Editing a minibinder against a LeuA allosteric domain protein

The target is a protein from Gemmatimonadota containing the allosteric (dimerisation) domain of 2-isopropylmalate synthase, LeuA.

Target sequence: MNTSWQDTLARERIRLVEAQLAHGADTRAQAEIALEWKAVEYRGKAAAVGHGAVDLRVCAEATLDALHRLLGARLSFRLVGVKAVRAFDDLVAIVALSVLDPETGGQRRLVGTAPTDDGSLPHGVARAVLNATNRVLGNFLATGE

The site is a face of beta strands with an adjoining loop, and the binder is a helical protein of 94 residues.

Starting binder: DDDDFDFDFEDEEEFKQVVLSLAEQFLEYAKKGSEENAEGIAEILREFAKKNPNNNSILLDVLKKLIEKVEDNDYPEYVKEFLEELYEYVKENQ

This is the structural model for those sequences.
Amino acid sequence: MNTSWQDTLARERIRLVEAQLAHGADTRAQAEIALEWKAVEYRGKAAAVGHGAVDLRVCAEATLDALHRLLGARLSFRLVGVKAVRAFDDLVAIVALSVLDPETGGQRRLVGTAPTDDGSLPHGVARAVLNATNRVLGNFLATGE
Amino acid sequence: DDDDFDFDFEDEEEFKQVVLSLAEQFLEYAKKGSEENAEGIAEILREFAKKNPNNNSILLDVLKKLIEKVEDNDYPEYVKEFLEELYEYVKENQ
């Protein structure tokens, strides 16, 4: 098997350290995501009122918040949509993002997926966000950026 | 309207990216011995074919390459069977 991008990701990728989703008494969903890259931790947070589909969006937004702290002004992603679909006894998160392509100045859509494994919604959504961004970030991070 | 596909594939490349990502997940489930979850992904791809018929030529191309990859590697027999069944379904419903 010759998938050099997977080898690159395994060597120098952003690692998901922590993913949490909590609900307050007022139906406020809150997510906190911790990412690590080159031994530095980047935390992101998001919150919104609601449940169900709001949970998915809050987890994705918290992950993007963490990524933006890592990236600074270099790239900015916007959440287009997030869904969870059932594949028998597991949920698969599907995330769509938008990013401004620096070469064309146009918007580019990115899609990523990840299983939730053991039903952890925030981990699955965070992994799906990271999967979607790998198409843009992989070369950048893998070369020691 | 069917909310399962709110991502509205803007172009053929976006559709291809989603299909390729799900195909990778299909193969990962197969490697883990999770036959039912792999079949679940195949069913998601079948729904994509039903709802996105204008992109079915792209889906057929991806499936053909997946079948070749599976034939060249040591995957369980059901993996090829799922892919071939899906390929024939998409081909018949272009």

At the start, the binder's opening loop and first two helices cover the target's nonpolar Val85, Ala87, Ile94 and Val111, with Arg109 at one edge and the loop of Phe88, Asp89 and Asp90 at another. All structures and outcomes here are computed predictions, and none is a laboratory measurement. Each mutant is made from, and compared with, the best design so far, called the parent. Edits are always to the binder.

1. What happens when Tyr29, in the first helix, is changed to Ala? The mutant is a far poorer predicted binder. Tyr29 hydrogen-bonds to the target's Asp90, and with Ala the binder has no reliable placement. A methyl group has neither the reach nor the hydroxyl, so the bond, the ring or both probably help position the helix.

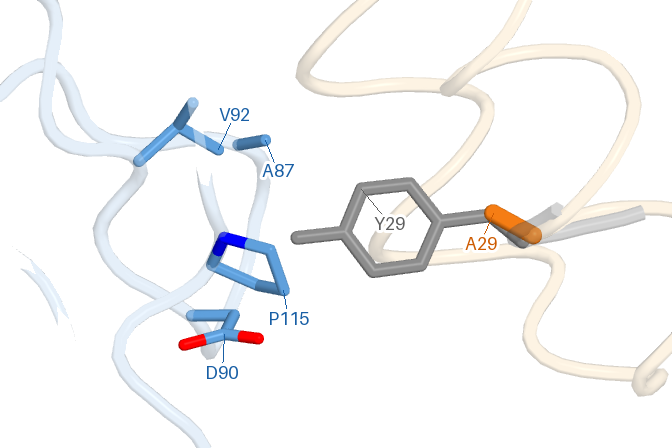
Tyr29 to Ala laid onto the parent's pose, with the old side chain gray, the new one orange and the target's Ala87, Asp90, Val92 and Pro115 blue. Throughout, dashed lines are the polar contacts of just the one model drawn; the text follows the consensus of the predictions, so the two can differ.

2. How does Asp8 to Gly, in the opening loop, fare? It is predicted to be harmless, with no real gain either. Both residues only graze the target's Arg109, which suggests that this carboxylate contributes little. The parent stays.

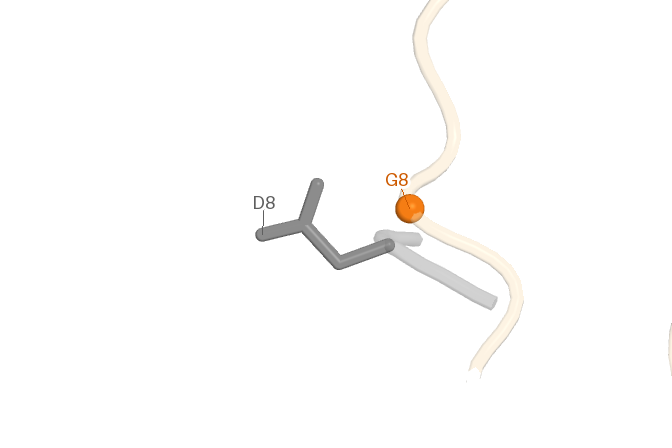
Asp8 to Gly, with no target residue near enough to draw.

3. What does Leu45 to Met do in the second helix? The mutant outperforms the parent in silico and replaces it. Neither side chain keeps a steady hold on the target, so the contacts do not explain the gain. The more flexible Met may fit better within the binder itself.

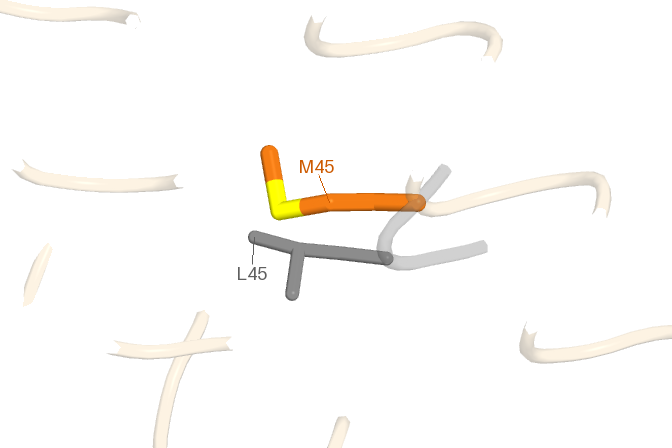
Leu45 to Met, with no target residue close enough to show.

4. What follows from Gly40 to Ser, also in the second helix? The edit is predicted to be very harmful. Gly40 lightly brushes the target's Arg86, Ala87 and Phe88, whereas the Ser mutant cannot be placed with confidence. The helix probably passes so close here that even a small side chain gets in the way.

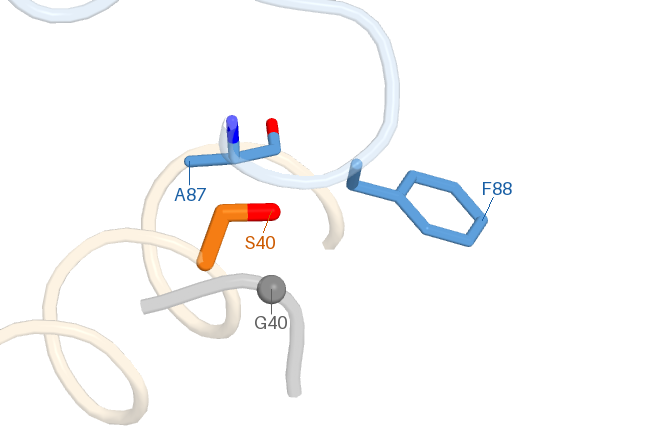
Gly40 to Ser beside the target's Ala87 and Phe88.

5. How does the second helix respond to Asn37 to Arg? The mutant is inferior by the score. Asn37 rests against the target's Phe88 and hydrogen-bonds to Asp89 and the Ala87 backbone. Arg instead forms a salt bridge with Asp90 and reaches Asp117. The binder's Ile44 gains Val92, but Tyr29 loses Asp90, Glu36 loses Phe88 and Ile41 loses Ala87. The new charge pairing apparently fails to repay the close fit it disrupts.

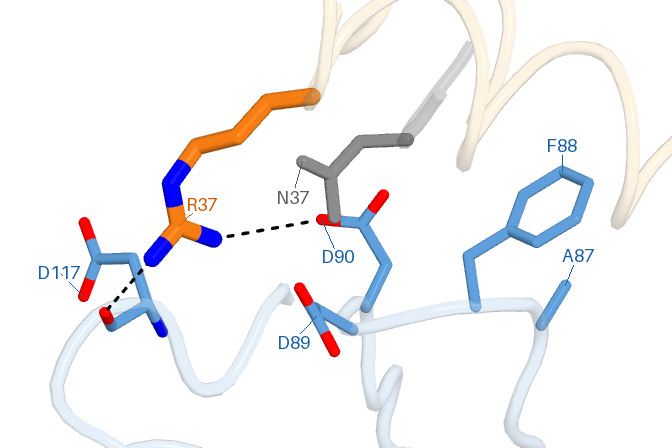
Asn37 to Arg with the target's Ala87, Phe88, Asp89, Asp90 and Asp117.

6. What comes of pairing Phe7 to Tyr with Glu10 to Asp in the opening loop? The pair is predicted to destabilize the complex. Phe7 lies against the target's Lys83 and Ile94, while Tyr meets Ala96 in a shifted pose, and the binder's Phe5 takes up Lys83. The shorter Asp loses the salt bridge that Glu10 makes with the target's Arg109. This mutant alone cannot divide the cost between the edits.

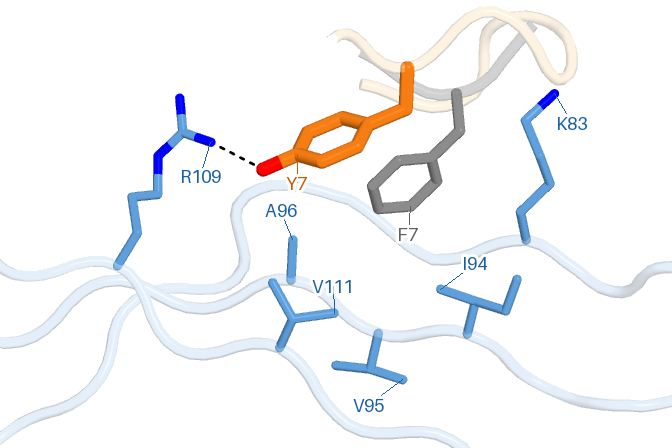
Phe7 to Tyr near the target's Lys83, Ile94, Ala96 and Arg109.

7. And Phe7 to Tyr by itself? It underperforms badly in silico. The ring's contacts with the target's Lys83 and Ile94 give way to an uncertain placement of the binder. An added hydroxyl may be hard to accommodate on this largely nonpolar patch, though the contacts do not say why the loss is milder alongside Asp10.

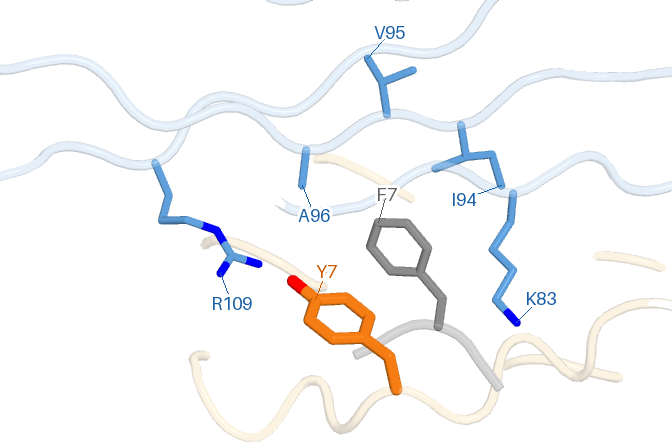
Phe7 to Tyr laid onto the parent's pose, near the target's Lys83, Ile94 and Ala96.

8. What is the effect of Lys69 to Phe in the third helix? The mutant is a poorer predicted binder. Lys69 has no lasting target contact, while Phe meets the target's Trp5, as does the binder's Leu20. However, the pose shifts: the binder's Asp8 and Glu10 let go of Arg109, and its Phe5 moves from Val85 to Ile94 and Ala96. The new aromatic contact seems not to offset the rearrangement.

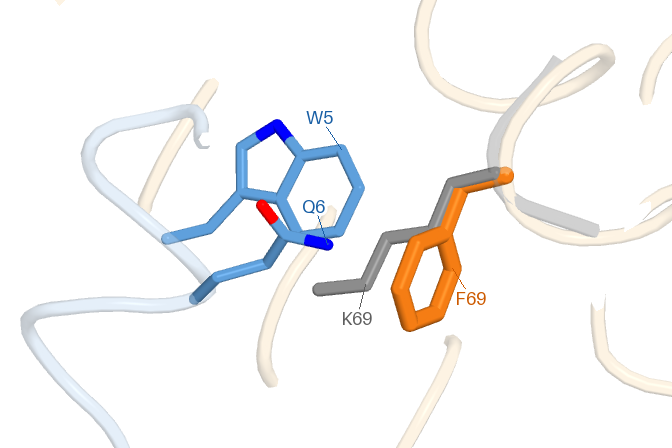
Lys69 to Phe by the target's Trp5 and Gln6, with the old binder laid onto the new pose.

9. How does Asn37 to Arg do together with Asp72 to Glu in the third helix? The combination is predicted to be harmful. Position 72 stays clear of the target with either acid. Arg37 again trades the Asn contacts for a salt bridge with the target's Asp90, and the binder's Tyr29, Glu36 and Ile41 lose the same partners as in mutant 5. That resemblance points to Arg as the likely cause.

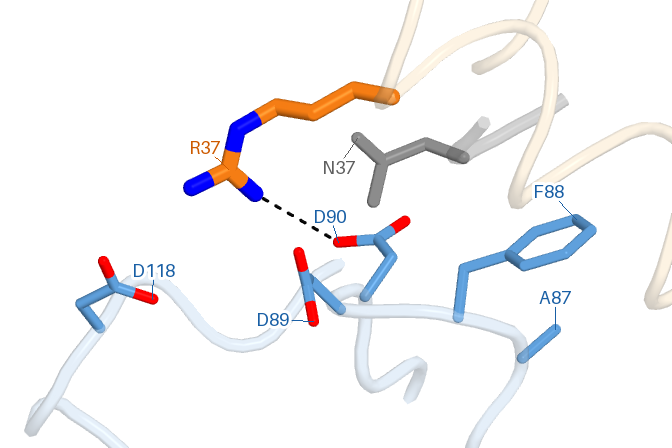
Asn37 to Arg among the target's Ala87, Phe88, Asp89, Asp90 and Asp118.

10. What does Leu22 to Ala do in the first helix? By the score, the mutant is far inferior. Leu22 makes only glancing contact with the target's Val92 and Thr113, yet with Ala no dependable pose emerges. So light a contact hardly explains the loss, and Leu may also brace the binder's own helices.

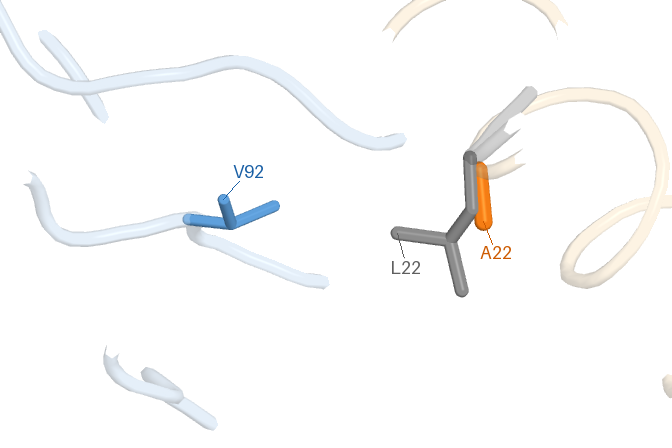
Leu22 to Ala laid onto the parent's pose, beside the target's Val92.

11. What about Leu20 to Glu in the first helix with Lys65 to Glu in the third? This mutant underperforms in silico. Neither position holds the target steadily, before or after. The pose nevertheless shifts, the binder's Phe7 leaving Lys83 and its Asp8 losing a backbone hydrogen bond to Arg109. Any effect of the added negative charge looks indirect, and neither edit can be singled out.

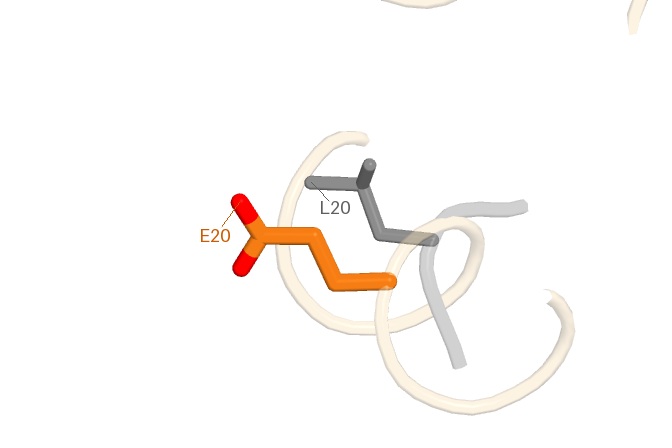
Leu20 to Glu, with no target residue within drawing range.

12. What results from combining Asn37 to Arg and Lys69 to Phe? Together they are predicted to destabilize the complex severely. Arg37 leaves the Asn contacts behind for salt bridges with the target's Asp90, Asp117 and Asp118, and Phe69 reaches Trp5 and Gln6. The pose shifts, and the binder's Asp8 and Glu10 lose Arg109 while its Ile41 loses Ala87. Each edit is unfavorable alone, and their costs appear to accumulate.

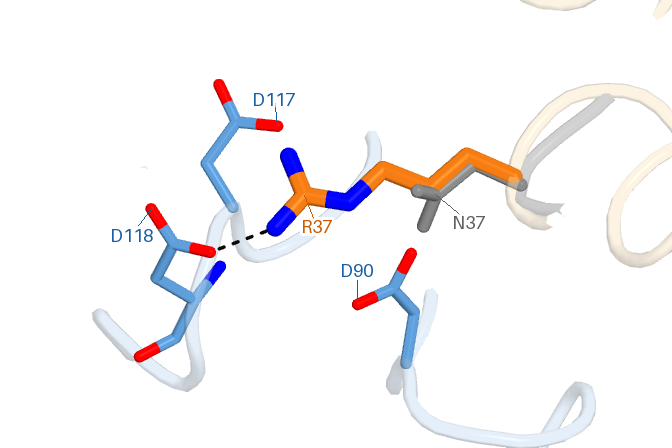
Asn37 to Arg with the target's Asp90, Asp117 and Asp118, the old binder laid onto the new pose.

13. How do Glu10 to Pro in the opening loop and Gln25 to Phe in the first helix fare? They give a poorer predicted binder. Phe25 extends the Gln contact with the target's Pro115 to Val92, Thr113 and Ala114. Pro10, however, gives up the salt bridge to Arg109, and the binder's Asn37 loses its bond to the Ala87 backbone. These losses may outweigh the wider nonpolar contact, but neither edit is tested alone.

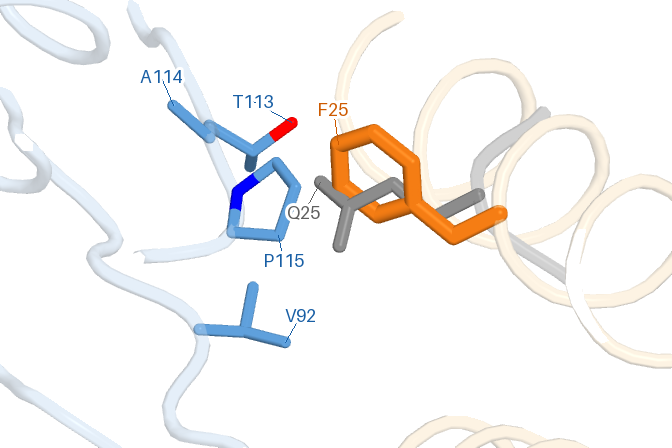
Gln25 to Phe against the target's Val92, Thr113, Ala114 and Pro115.

14. What does Val18 to Leu do in the first helix? The edit is predicted to be helpful, and the mutant becomes the parent. Both residues sit on the target's Ile94 and Val111, but Leu is longer and better suited to a helix, so it plausibly fills this nonpolar patch more snugly. The binder's Phe9 now touches Val111, and its Gln17 bonds to that residue's backbone. Asp8 and Glu10 lose the target's Arg109, so those contacts are evidently not indispensable.

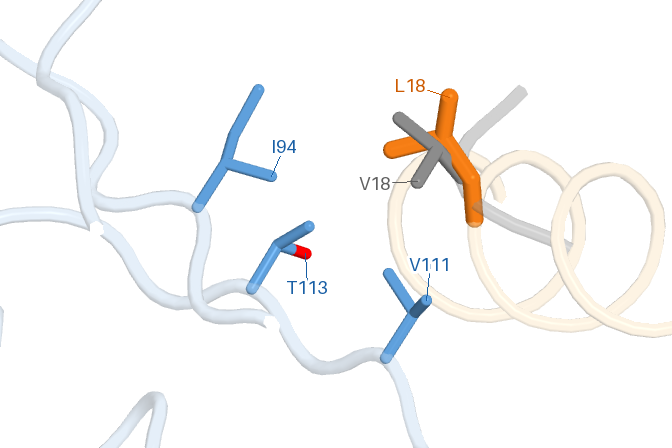
Val18 to Leu over the target's Ile94, Val111 and Thr113.

15. What happens with Lys65 to Glu and Lys69 to Tyr, both in the third helix? The mutant is superior by the score and is carried forward. Neither Lys holds the target, whereas Glu65 meets its Met1 and hydrogen-bonds to the backbone of Asn2 and Thr3. Tyr69 lies against the target's Trp5 and Gln6, and the binder's Leu20 and Ala23 also close on Trp5. The gain probably comes from gripping this amino-terminal segment. Glu65 and an aromatic residue at 69 each appear in unfavorable mutants of an earlier parent, so the credit stays with the pair in this setting.

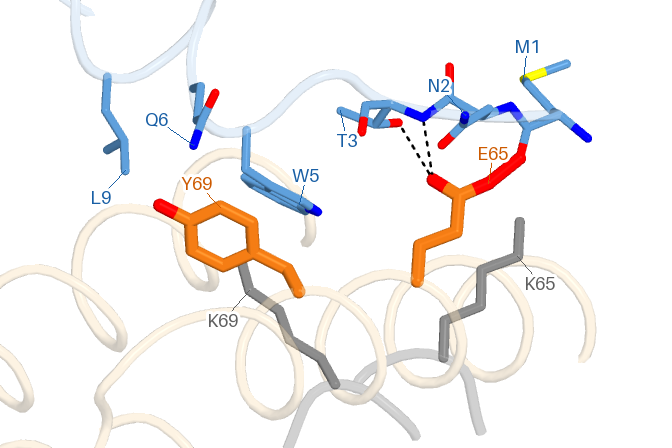
Lys65 to Glu and Lys69 to Tyr beside the target's Met1, Asn2, Thr3, Trp5 and Gln6.

16. How does Asn37 to Arg do on this parent? It underperforms in silico. Arg forms salt bridges with the target's Asp90, Asp117 and Asp118 in place of the Asn contacts with Ala87, Phe88 and Asp89. The binder's Ile41 loses Ala87 and its Ile44 loses Val85. Every Arg37 mutant loses that Ile41 contact, which suggests that the long side chain unseats the second helix.

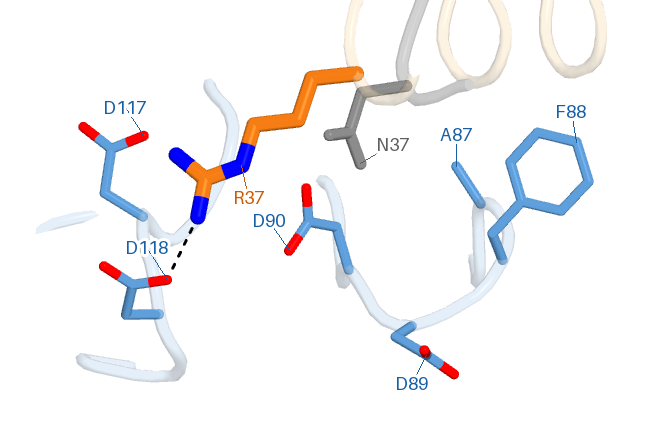
Asn37 to Arg near the target's Phe88, Asp89, Asp90, Asp117 and Asp118.

The best design is mutant 15, which carries Val18 to Leu, Leu45 to Met, Lys65 to Glu and Lys69 to Tyr. It is a far better predicted binder than the start, with a confidently modelled interface.

Final binder: DDDDFDFDFEDEEEFKQLVLSLAEQFLEYAKKGSEENAEGIAEIMREFAKKNPNNNSILLDVLKELIEYVEDNDYPEYVKEFLEELYEYVKENQ

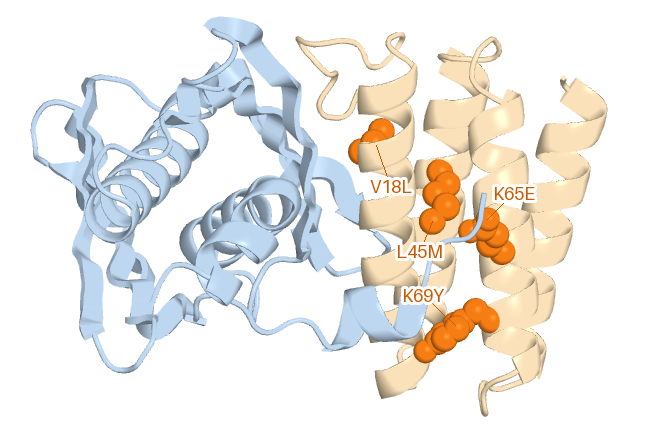
The whole final complex, with the target pale blue, the binder pale orange and the side chains that differ from the start as orange spheres.

For this target, the predictions favor nonpolar cover of the strands, with the binder's Phe7 and Leu18 on the target's Ile94, Leu18 also on Val111, Leu22 by Thr113, and Ile41 and Ile44 over Ala87. Around the target's acidic loop they favor Tyr29 bonding to Asp90, a compact polar Asn37 and Gly at 40. Within the binder, Met is preferred to Leu at 45.

The modelled interface also uses the binder's Glu14 against Arg109, and its Gln17, Ser21 and Gln25 for hydrogen bonds to the target's backbone. The target's amino terminus offers a further hold, with Glu65 and Tyr69 favored as a pair and Trp5 surrounded by nonpolar side chains.

The predictions argue against Ala at 22 or 29, Ser at 40, Tyr at 7, and Arg at 37 despite its salt bridges. A new contact is best judged together with the contacts it displaces.